Mutating a minibinder against a bacterial SCP orthologue domain-containing protein

The target was a bacterial SCP orthologue domain-containing protein from Frankiaceae.

Target sequence: MPAAAPEAAAPAAPASGQSRPQAMVRAAVSAATADLAALRLDQPDAPDQLVSRGVPTPGGRADLIPFLTDAVAEAVLHGLDLGAPPVRSALRVTVRMFTTSLTERAPGRSVELRVPPFAAVQIVEGPRHTRGTPPNVVEAEPVAFVMVATGRLDWETAVADGRVRASGERADLRSLLPLPSWR

Starting binder: MTAKEVQELLKIIFKMFRTIARKAKEKNRKSKKNGEEKEKIEKIVQPALKYAVEIFDIIDHLFN

Here is the predicted structure of the unmutated complex.
């Protein structure tokens, strides 16, 4: 049985060889795991998901940073589905990951995408904005951007509600959003 | 280099997990004995618990 067994088993106490920041991280993980496990203990048919799994290692899995970054985004989405506003730092990580994905999928300098206060990127091939012409700008509220990027809110509704504002002939991101891997 | 970034991401993740758990407890209390509503909450909480356990196992492996 893992250390997170149903009746509030705690993870191992900090070993004398752990640094204080490592001990603080382990304590936070233990508390969150216990809180989530307690919810499952309230349900008579909760599956036993804690037994007999392989331990991932850094050498046997994908890069740890992308894995943890994906986990932050998933937690933000699960929270939104429950009606829980995301922690600000989690929202920042998620917005930055999604805007970076757009710069990789649609590289260019013809549209400025702003998701204040977390990100501003240039995307989309085409004529670069020059002085004397109207810029192509999309500005989105962070939660609305995350919801549009994952298919939880359609572009037209977000624009009609004022949560996404698009200015300029090329400021239409419907061909790029939702992101395919996050739909 | 990556150790500090990993620690920061872990703090963020577990703040989110506690937020999810708190909200799920609130909704469970308000749903009383509505089986359909409790099942919807479970479908959201179960993946977060799976992530928390997997991340705990990774931490345990890396620091033990």
């Amino acid at each position: 049985m893992p250390a997170a067994a149903p009746e509030a088993a705690a993870p191992a106490a900090p070993a004398s060889g752990q640094s204080r920041p490592q001990a603080m991280v382990r304590a936070a993980v233990s508390a969150a795991t216990a809180d989530l496990a307690a919810l499952r203990l309230d349900q008579p048919d909760a599956p036993d998901q804690l037994v007999s799994r392989g331990v991932p290692t850094p050498g046997g899995r994908a890069d740890l940073i992308p894995f943890l970054t994906d986990a932050v985004a998933e937690a933000v989405l699960h929270g939104l589905d429950l009606g829980a506003p995301p922690v600000r730092s989690a929202l920042r990580v998620t917005v930055r990951m999604f805007t970076t994905s757009l710069t990789e999928r649609a590289p260019g300098r013809s549209v400025e995408l702003r998701v204040p206060p977390f990100a501003a990127v240039q995307i989309v091939e085409g004529p670069r904005h020059t002085r004397g012409t109207p810029p192509n700008v999309v500005e989105a509220e962070p939660v609305a951007f995350v919801m549009v990027a994952t298919g939880r809110l359609d572009w037209e509704t977000a624009v009609a509600d004022g949560r996404v504002r698009a200015s300029g002939e090329r400021a239409d991101l419907r061909s790029l959003l939702p992101l395919p891997s996050w739909r | 280099m990556t150790a500090k970034e990993v620690q920061e991401l872990l703090k963020i993740i577990f703040k989110m997990f506690r937020t999810i758990a708190r909200k799920a407890k609130e909704k469970n209390r308000k749903s009383k004995k509505n089986g359909e509503e409790k099942e919807k909450i479970e479908k959201i909480v179960q993946p977060a618990l799976k992530y928390a356990v997997e991340i705990f196992d990774i931490i345990d492996h890396l620091f033990n």

No binding was measured here; every structure and outcome is a prediction.

1. Adding E5F+F14L+A24I to the starting binder, the first reference, was predicted to weaken binding. F5 kept the contact with target I65, and I24 reached target L82. However, L14 only grazed target V29 and A32, against which the larger phenylalanine had rested. The binder shifted, and its L9, L10 and F17 each lost a contact. Reduced hydrophobic coverage may have been responsible, although no mutation was isolated.

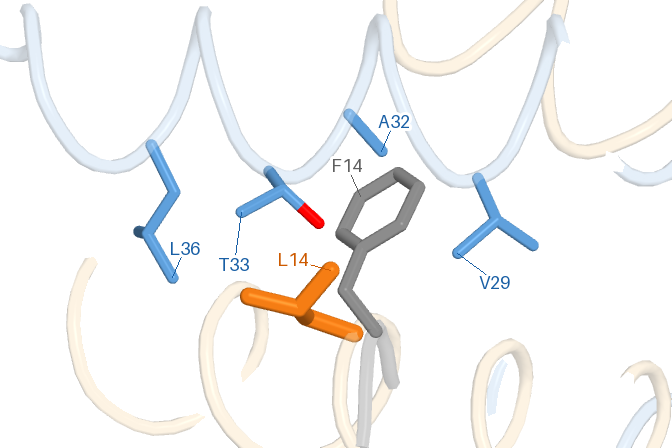
F14L beside target V29, A32, T33 and L36, with the old side chain gray, the new one orange and target residues blue. These views use one predicted model apiece and draw its polar contacts as dashes; the text follows the consensus of the predictions, so the two can differ.

2. Once L10R+I12L+E54S was introduced, the modelled interaction weakened greatly. In the first helix, L10 had lain against target V25 and L68, a nonpolar surface ill suited to a charge, and R10 found no stable partner. L12 retained target S89 and A90 but lost V72, while position 54 gave up only a marginal contact. The binder moved, also pulling its F14 away from target V29 and A32.

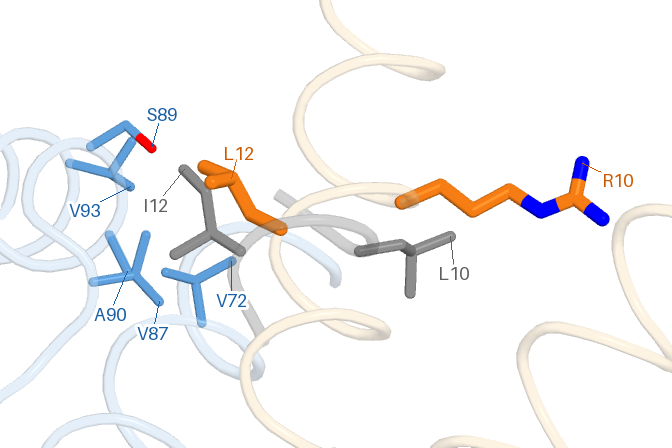
I12L and L10R, with target V72, V87, S89, A90 and V93.

3. Relative to the reference, T19D+I59L was predicted to disfavor complex formation. Position 19 only skimmed the target loop around A84 and V87, as either threonine or aspartate. The clearer change was in the second helix, where I59 had packed against target R26 and V29 and L59 made no lasting contact. The two side chains are equal in size, so the position of the branch may have mattered.

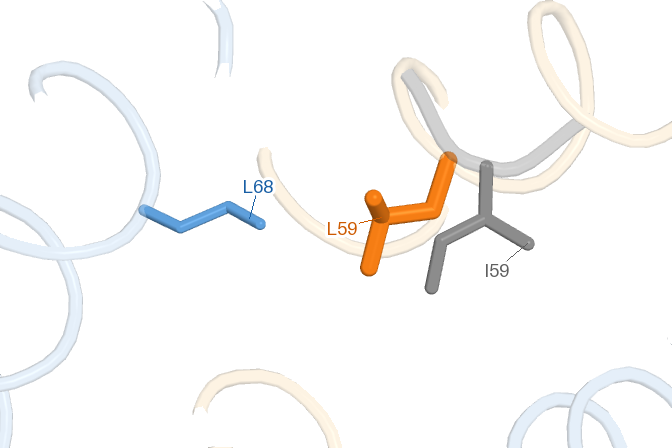
I59L, with target L68.

4. M16F+E42D+L62Y probably bound far worse than the reference, and the prediction gave no reliable arrangement of the complex. Binder M16 had fitted among target A75, V76, P86, V87 and A90, whereas E42 and L62 had made little or no contact. A rigid ring may not have fitted where flexible methionine did, but there were no trustworthy new contacts to confirm this.

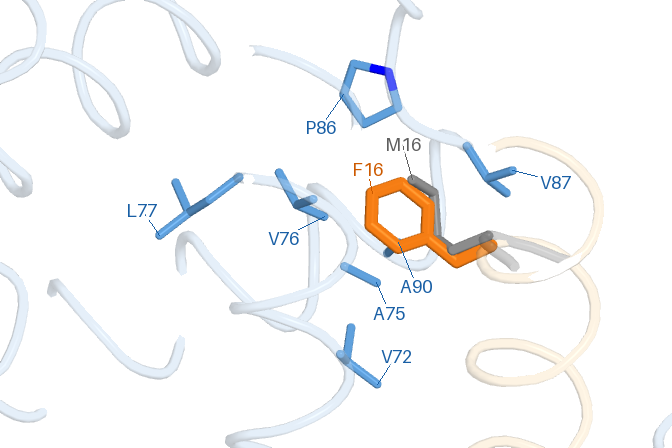
M16F overlaid on the earlier complex, among target V72, A75, V76, P86, V87 and A90.

5. For I20V+F56T, the direction of predicted binding was downward. Binder I20 had touched target A75 and L82, while the shorter valine met H78 instead. T56 scarcely reached target V29, which the phenylalanine had covered. Both mutations removed nonpolar bulk, a plausible cause of the decline, and binder V6 and F14 each lost a contact as well.

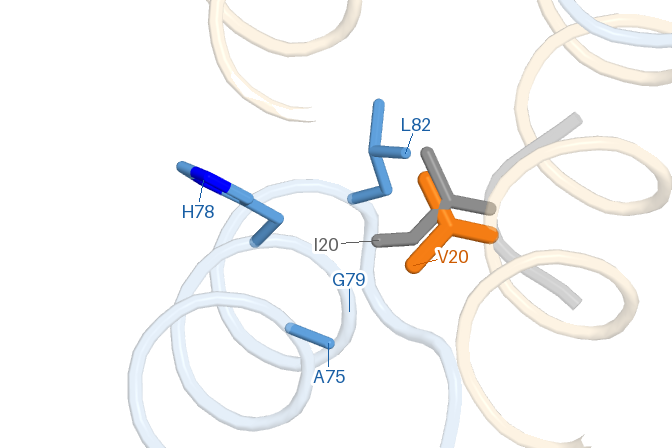
I20V near target A75, H78, G79 and L82.

6. K23Q+P47E+F63Q enhanced predicted affinity, and this candidate became the reference. Like the lysine before it, Q23 lay against target L82 and A84; it lost G83 but added a hydrogen bond to the L82 backbone. Q63 exchanged the phenylalanine's packing on target Q22 for hydrogen bonds to Q18 and R26. The glutamine amide can both donate and accept hydrogen bonds, which suited these polar groups at the margins of the site. E47 kept the contact with target H78, and removing a proline may have steadied the second helix. The gain could not be assigned to any one mutation.

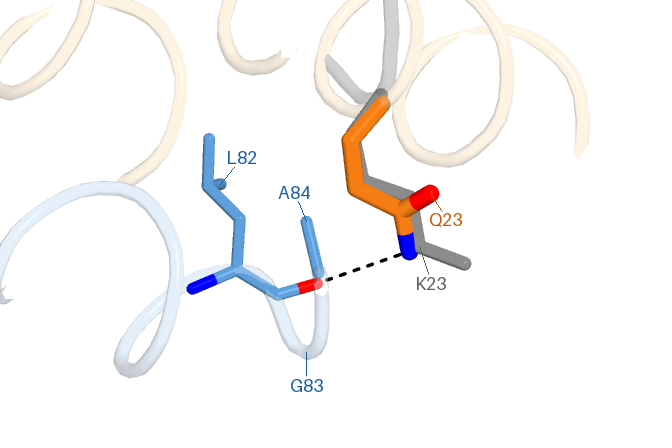
K23Q beside target L82, G83 and A84.

7. Adding M16N+K25D+N28T was expected to make binding much weaker. The short, polar N16 kept target A75 and V87 but lost V76, P86 and A90. The binder settled in a different position, with D25 forming a salt bridge to target R26 and T28 a hydrogen bond to target Q22. These new polar links evidently did not make up for what was lost, perhaps chiefly the filling of the hydrophobic pocket.

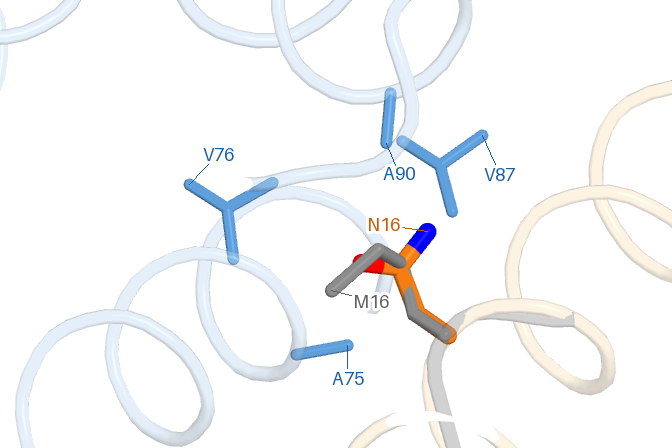
M16N, with target A75, V76, V87 and A90.

8. With E5F+Q7I+I12F in place, the computed interaction weakened sharply, and the binder could not be placed with confidence. E5 had contacted target I65, Q7 had only brushed target Q22, and I12 had sat against target V72, S89 and A90. A ring at position 12 may have crowded that surface. E5F had also appeared in the first candidate, however, and could not be excluded as a cause.

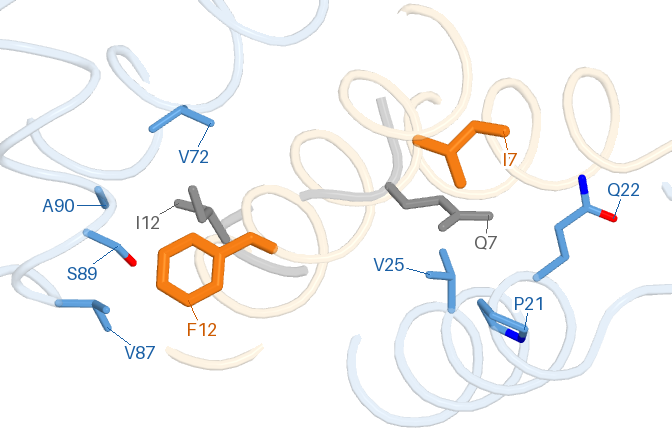
I12F and Q7I overlaid on the earlier complex, with target Q22, V25, V72, S89 and A90.

9. Compared with the reference, K11E+M16N appeared in the model to disfavor complex formation strongly. E11 lost the lysine's contact with target V25, and binder Y51 parted from target F67. N16 again reached only A75 and V87 in the target pocket. The same loss in two different backgrounds suggested that asparagine was too short and polar to replace methionine.

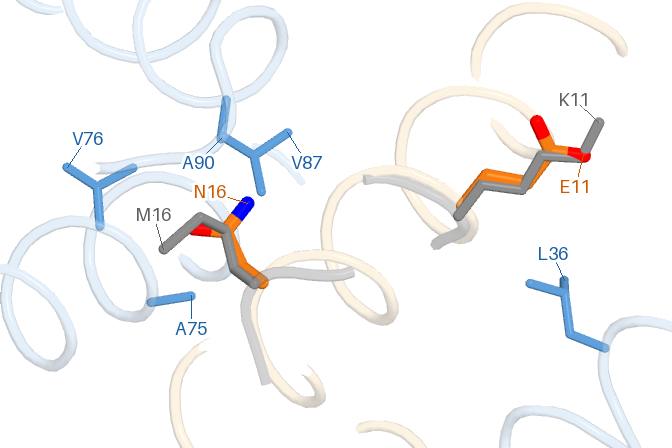
M16N and K11E, with target L36, A75, V76, V87 and A90.

10. I20P+I41F+E54L was predicted to bind far worse than the reference and yielded no dependable model of the complex. Binder I20 had packed against target A75 and H78, and I41 against target L82, while E54 had lightly touched target V55, P56 and F67. Proline lacks the backbone NH needed for helical hydrogen bonding, so disruption of the first helix was a reasonable, though unproven, explanation.

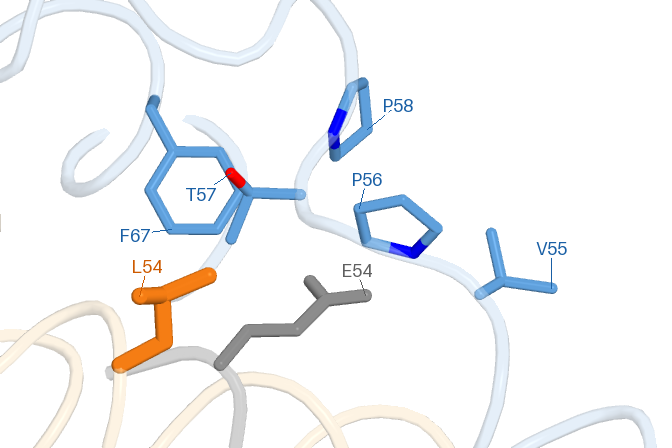
E54L overlaid on the earlier complex, near target V55, P56, T57, P58 and F67.

11. E8T+Y51K moved predicted binding upward and was carried into the new reference. Neither residue at position 8 held a steady contact with the target. Y51 had touched target F67, A71 and E74, whereas K51 touched only A71. Elsewhere, binder L49 regained target L36 and binder V53 reached target V55, while binder I13 lost target A71. Both mutations made the binder less negative, which might have suited nearby target E74, but no salt bridge appeared and the contacts did not clearly explain the improvement.

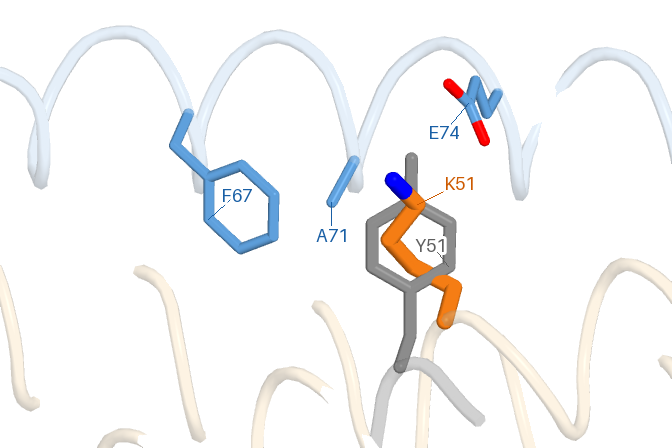
Y51K beside target F67, A71 and E74.

12. F14Y+R18F+Q46F diminished modelled affinity. Binder R18 had packed on target A32 and formed a salt bridge with D35; the uncharged F18 could form no such bridge and only grazed target V29. Y14 met target T33 in place of A28 and V29, and F46 lost the glutamine's contact with target R40. As the binder shifted, its E42 also lost a salt bridge to that arginine. The added rings thus seemed a poor exchange for two charge pairs.

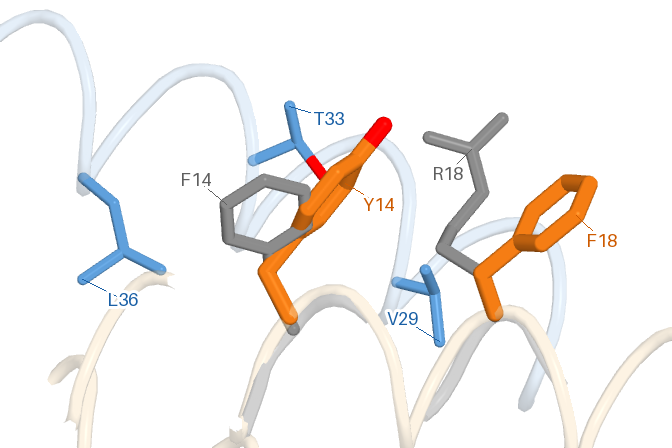
F14Y and R18F, with target V29, T33 and L36.

13. Adding V6L+A52T+I55Q was predicted to weaken binding greatly, leaving the binder's placement uncertain. V6 had rested on target L64 and I65, A52 on target T33, and I55 on target L68. Two mutations enlarged small interface residues, and the third put a polar amide against a leucine. Crowding and lost hydrophobic contact were both possible causes.

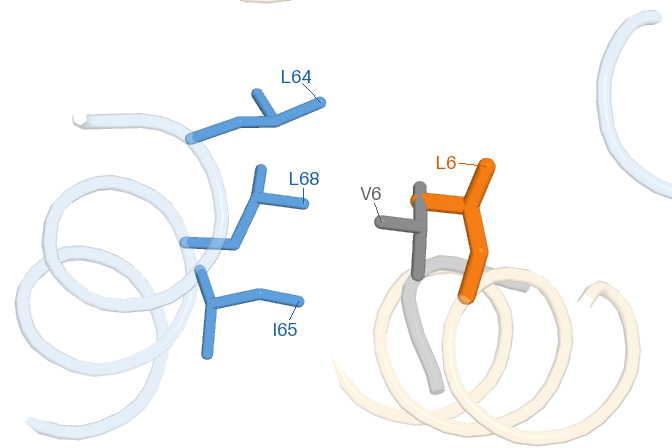
V6L overlaid on the earlier complex, beside target L64, I65 and L68.

14. When M16N+A21L was introduced, the predicted interaction became much weaker. N16 once more kept only target A75 and V87 of the methionine's partners. Binder A21 had sat against target D35 and L36, but L21 met target V25 in a displaced complex, suggesting that it lacked room at the original site. Binder L10 and K11 both lost target V25. Because M16N was present, the cost of A21L alone remained unknown.

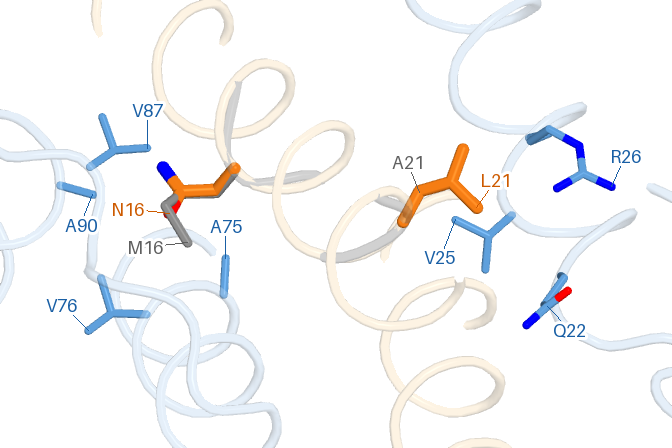
M16N and A21L, with target V25, R26, A75, V76, V87 and A90.

15. Relative to the reference, K11E+K25D seemed to leave predicted complex formation about the same, and it was not adopted. The binder shifted, so that E11 touched target L36 instead of V25, and D25 brushed target R26 where the lysine had packed on L39. Binder F14 traded target A28 and V29 for L36, and gains and losses may have balanced. Both mutations had earlier accompanied M16N, so their tolerance here pointed to M16N as the likely main cause of those large declines.

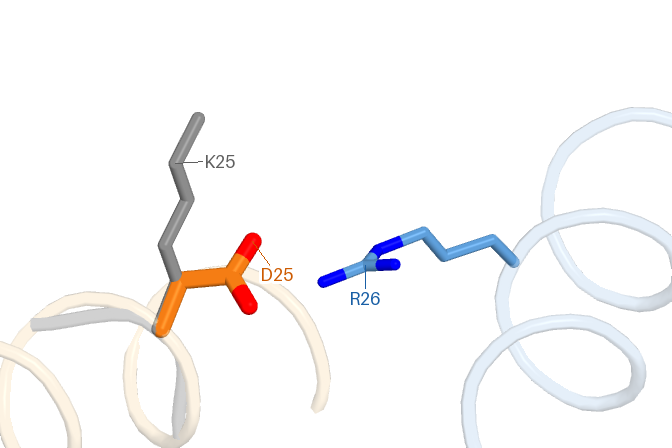
K25D near target R26.

The best design was candidate 11, which carried E8T+K23Q+P47E+Y51K+F63Q. Its interface was modelled with confidence, and it was predicted to bind far better than the starting binder.

Final binder: MTAKEVQTLLKIIFKMFRTIARQAKEKNRKSKKNGEEKEKIEKIVQEALKKAVEIFDIIDHLQN

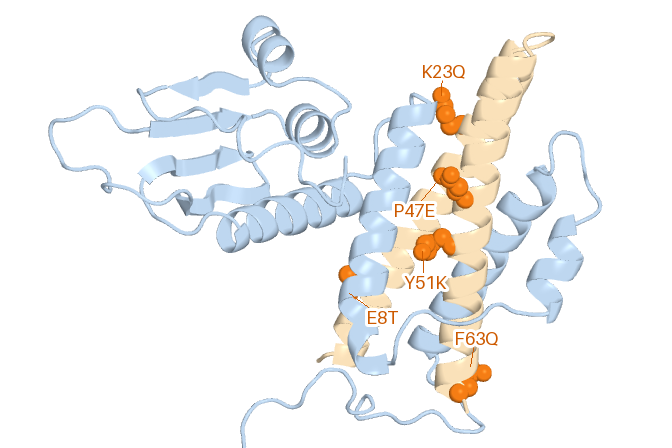
The final complex, with the target pale blue, the binder pale orange and side chains that differ from the start as orange spheres.

The predictions favored a binder that kept its hydrophobic core contacts, although mutations were always tested in groups and preferences at single positions remained inferences. The clearest was for a long, flexible, nonpolar methionine at position 16, among target A75, V76, P86, V87 and A90. Along the first helix, the aliphatic V6, L9, L10, I12 and I13 covered the target surface around L64, L68 and V72, while F14 met target A28 and V29 and I20 met target A75 and H78. In the second helix, I55 rested on target L68 and I59 on target R26 and V29. Small alanines appeared to suit binder positions 21 and 52.

Around this core, the models favored polar side chains with matching partners: binder R18 with target D35, E42 with target R40, D60 and Q63 with target R26, and Q23 with the backbone of target L82. Binder position 51 did not need an aromatic ring, and positions 11 and 25 tolerated a joint charge reversal. The predictions argued against polar or charged residues at binder positions 10, 16 and 55, rings at 12, 16 and 18, smaller side chains at 14, 20 and 56, and proline within the first helix. Even conservative exchanges such as I59L called for caution.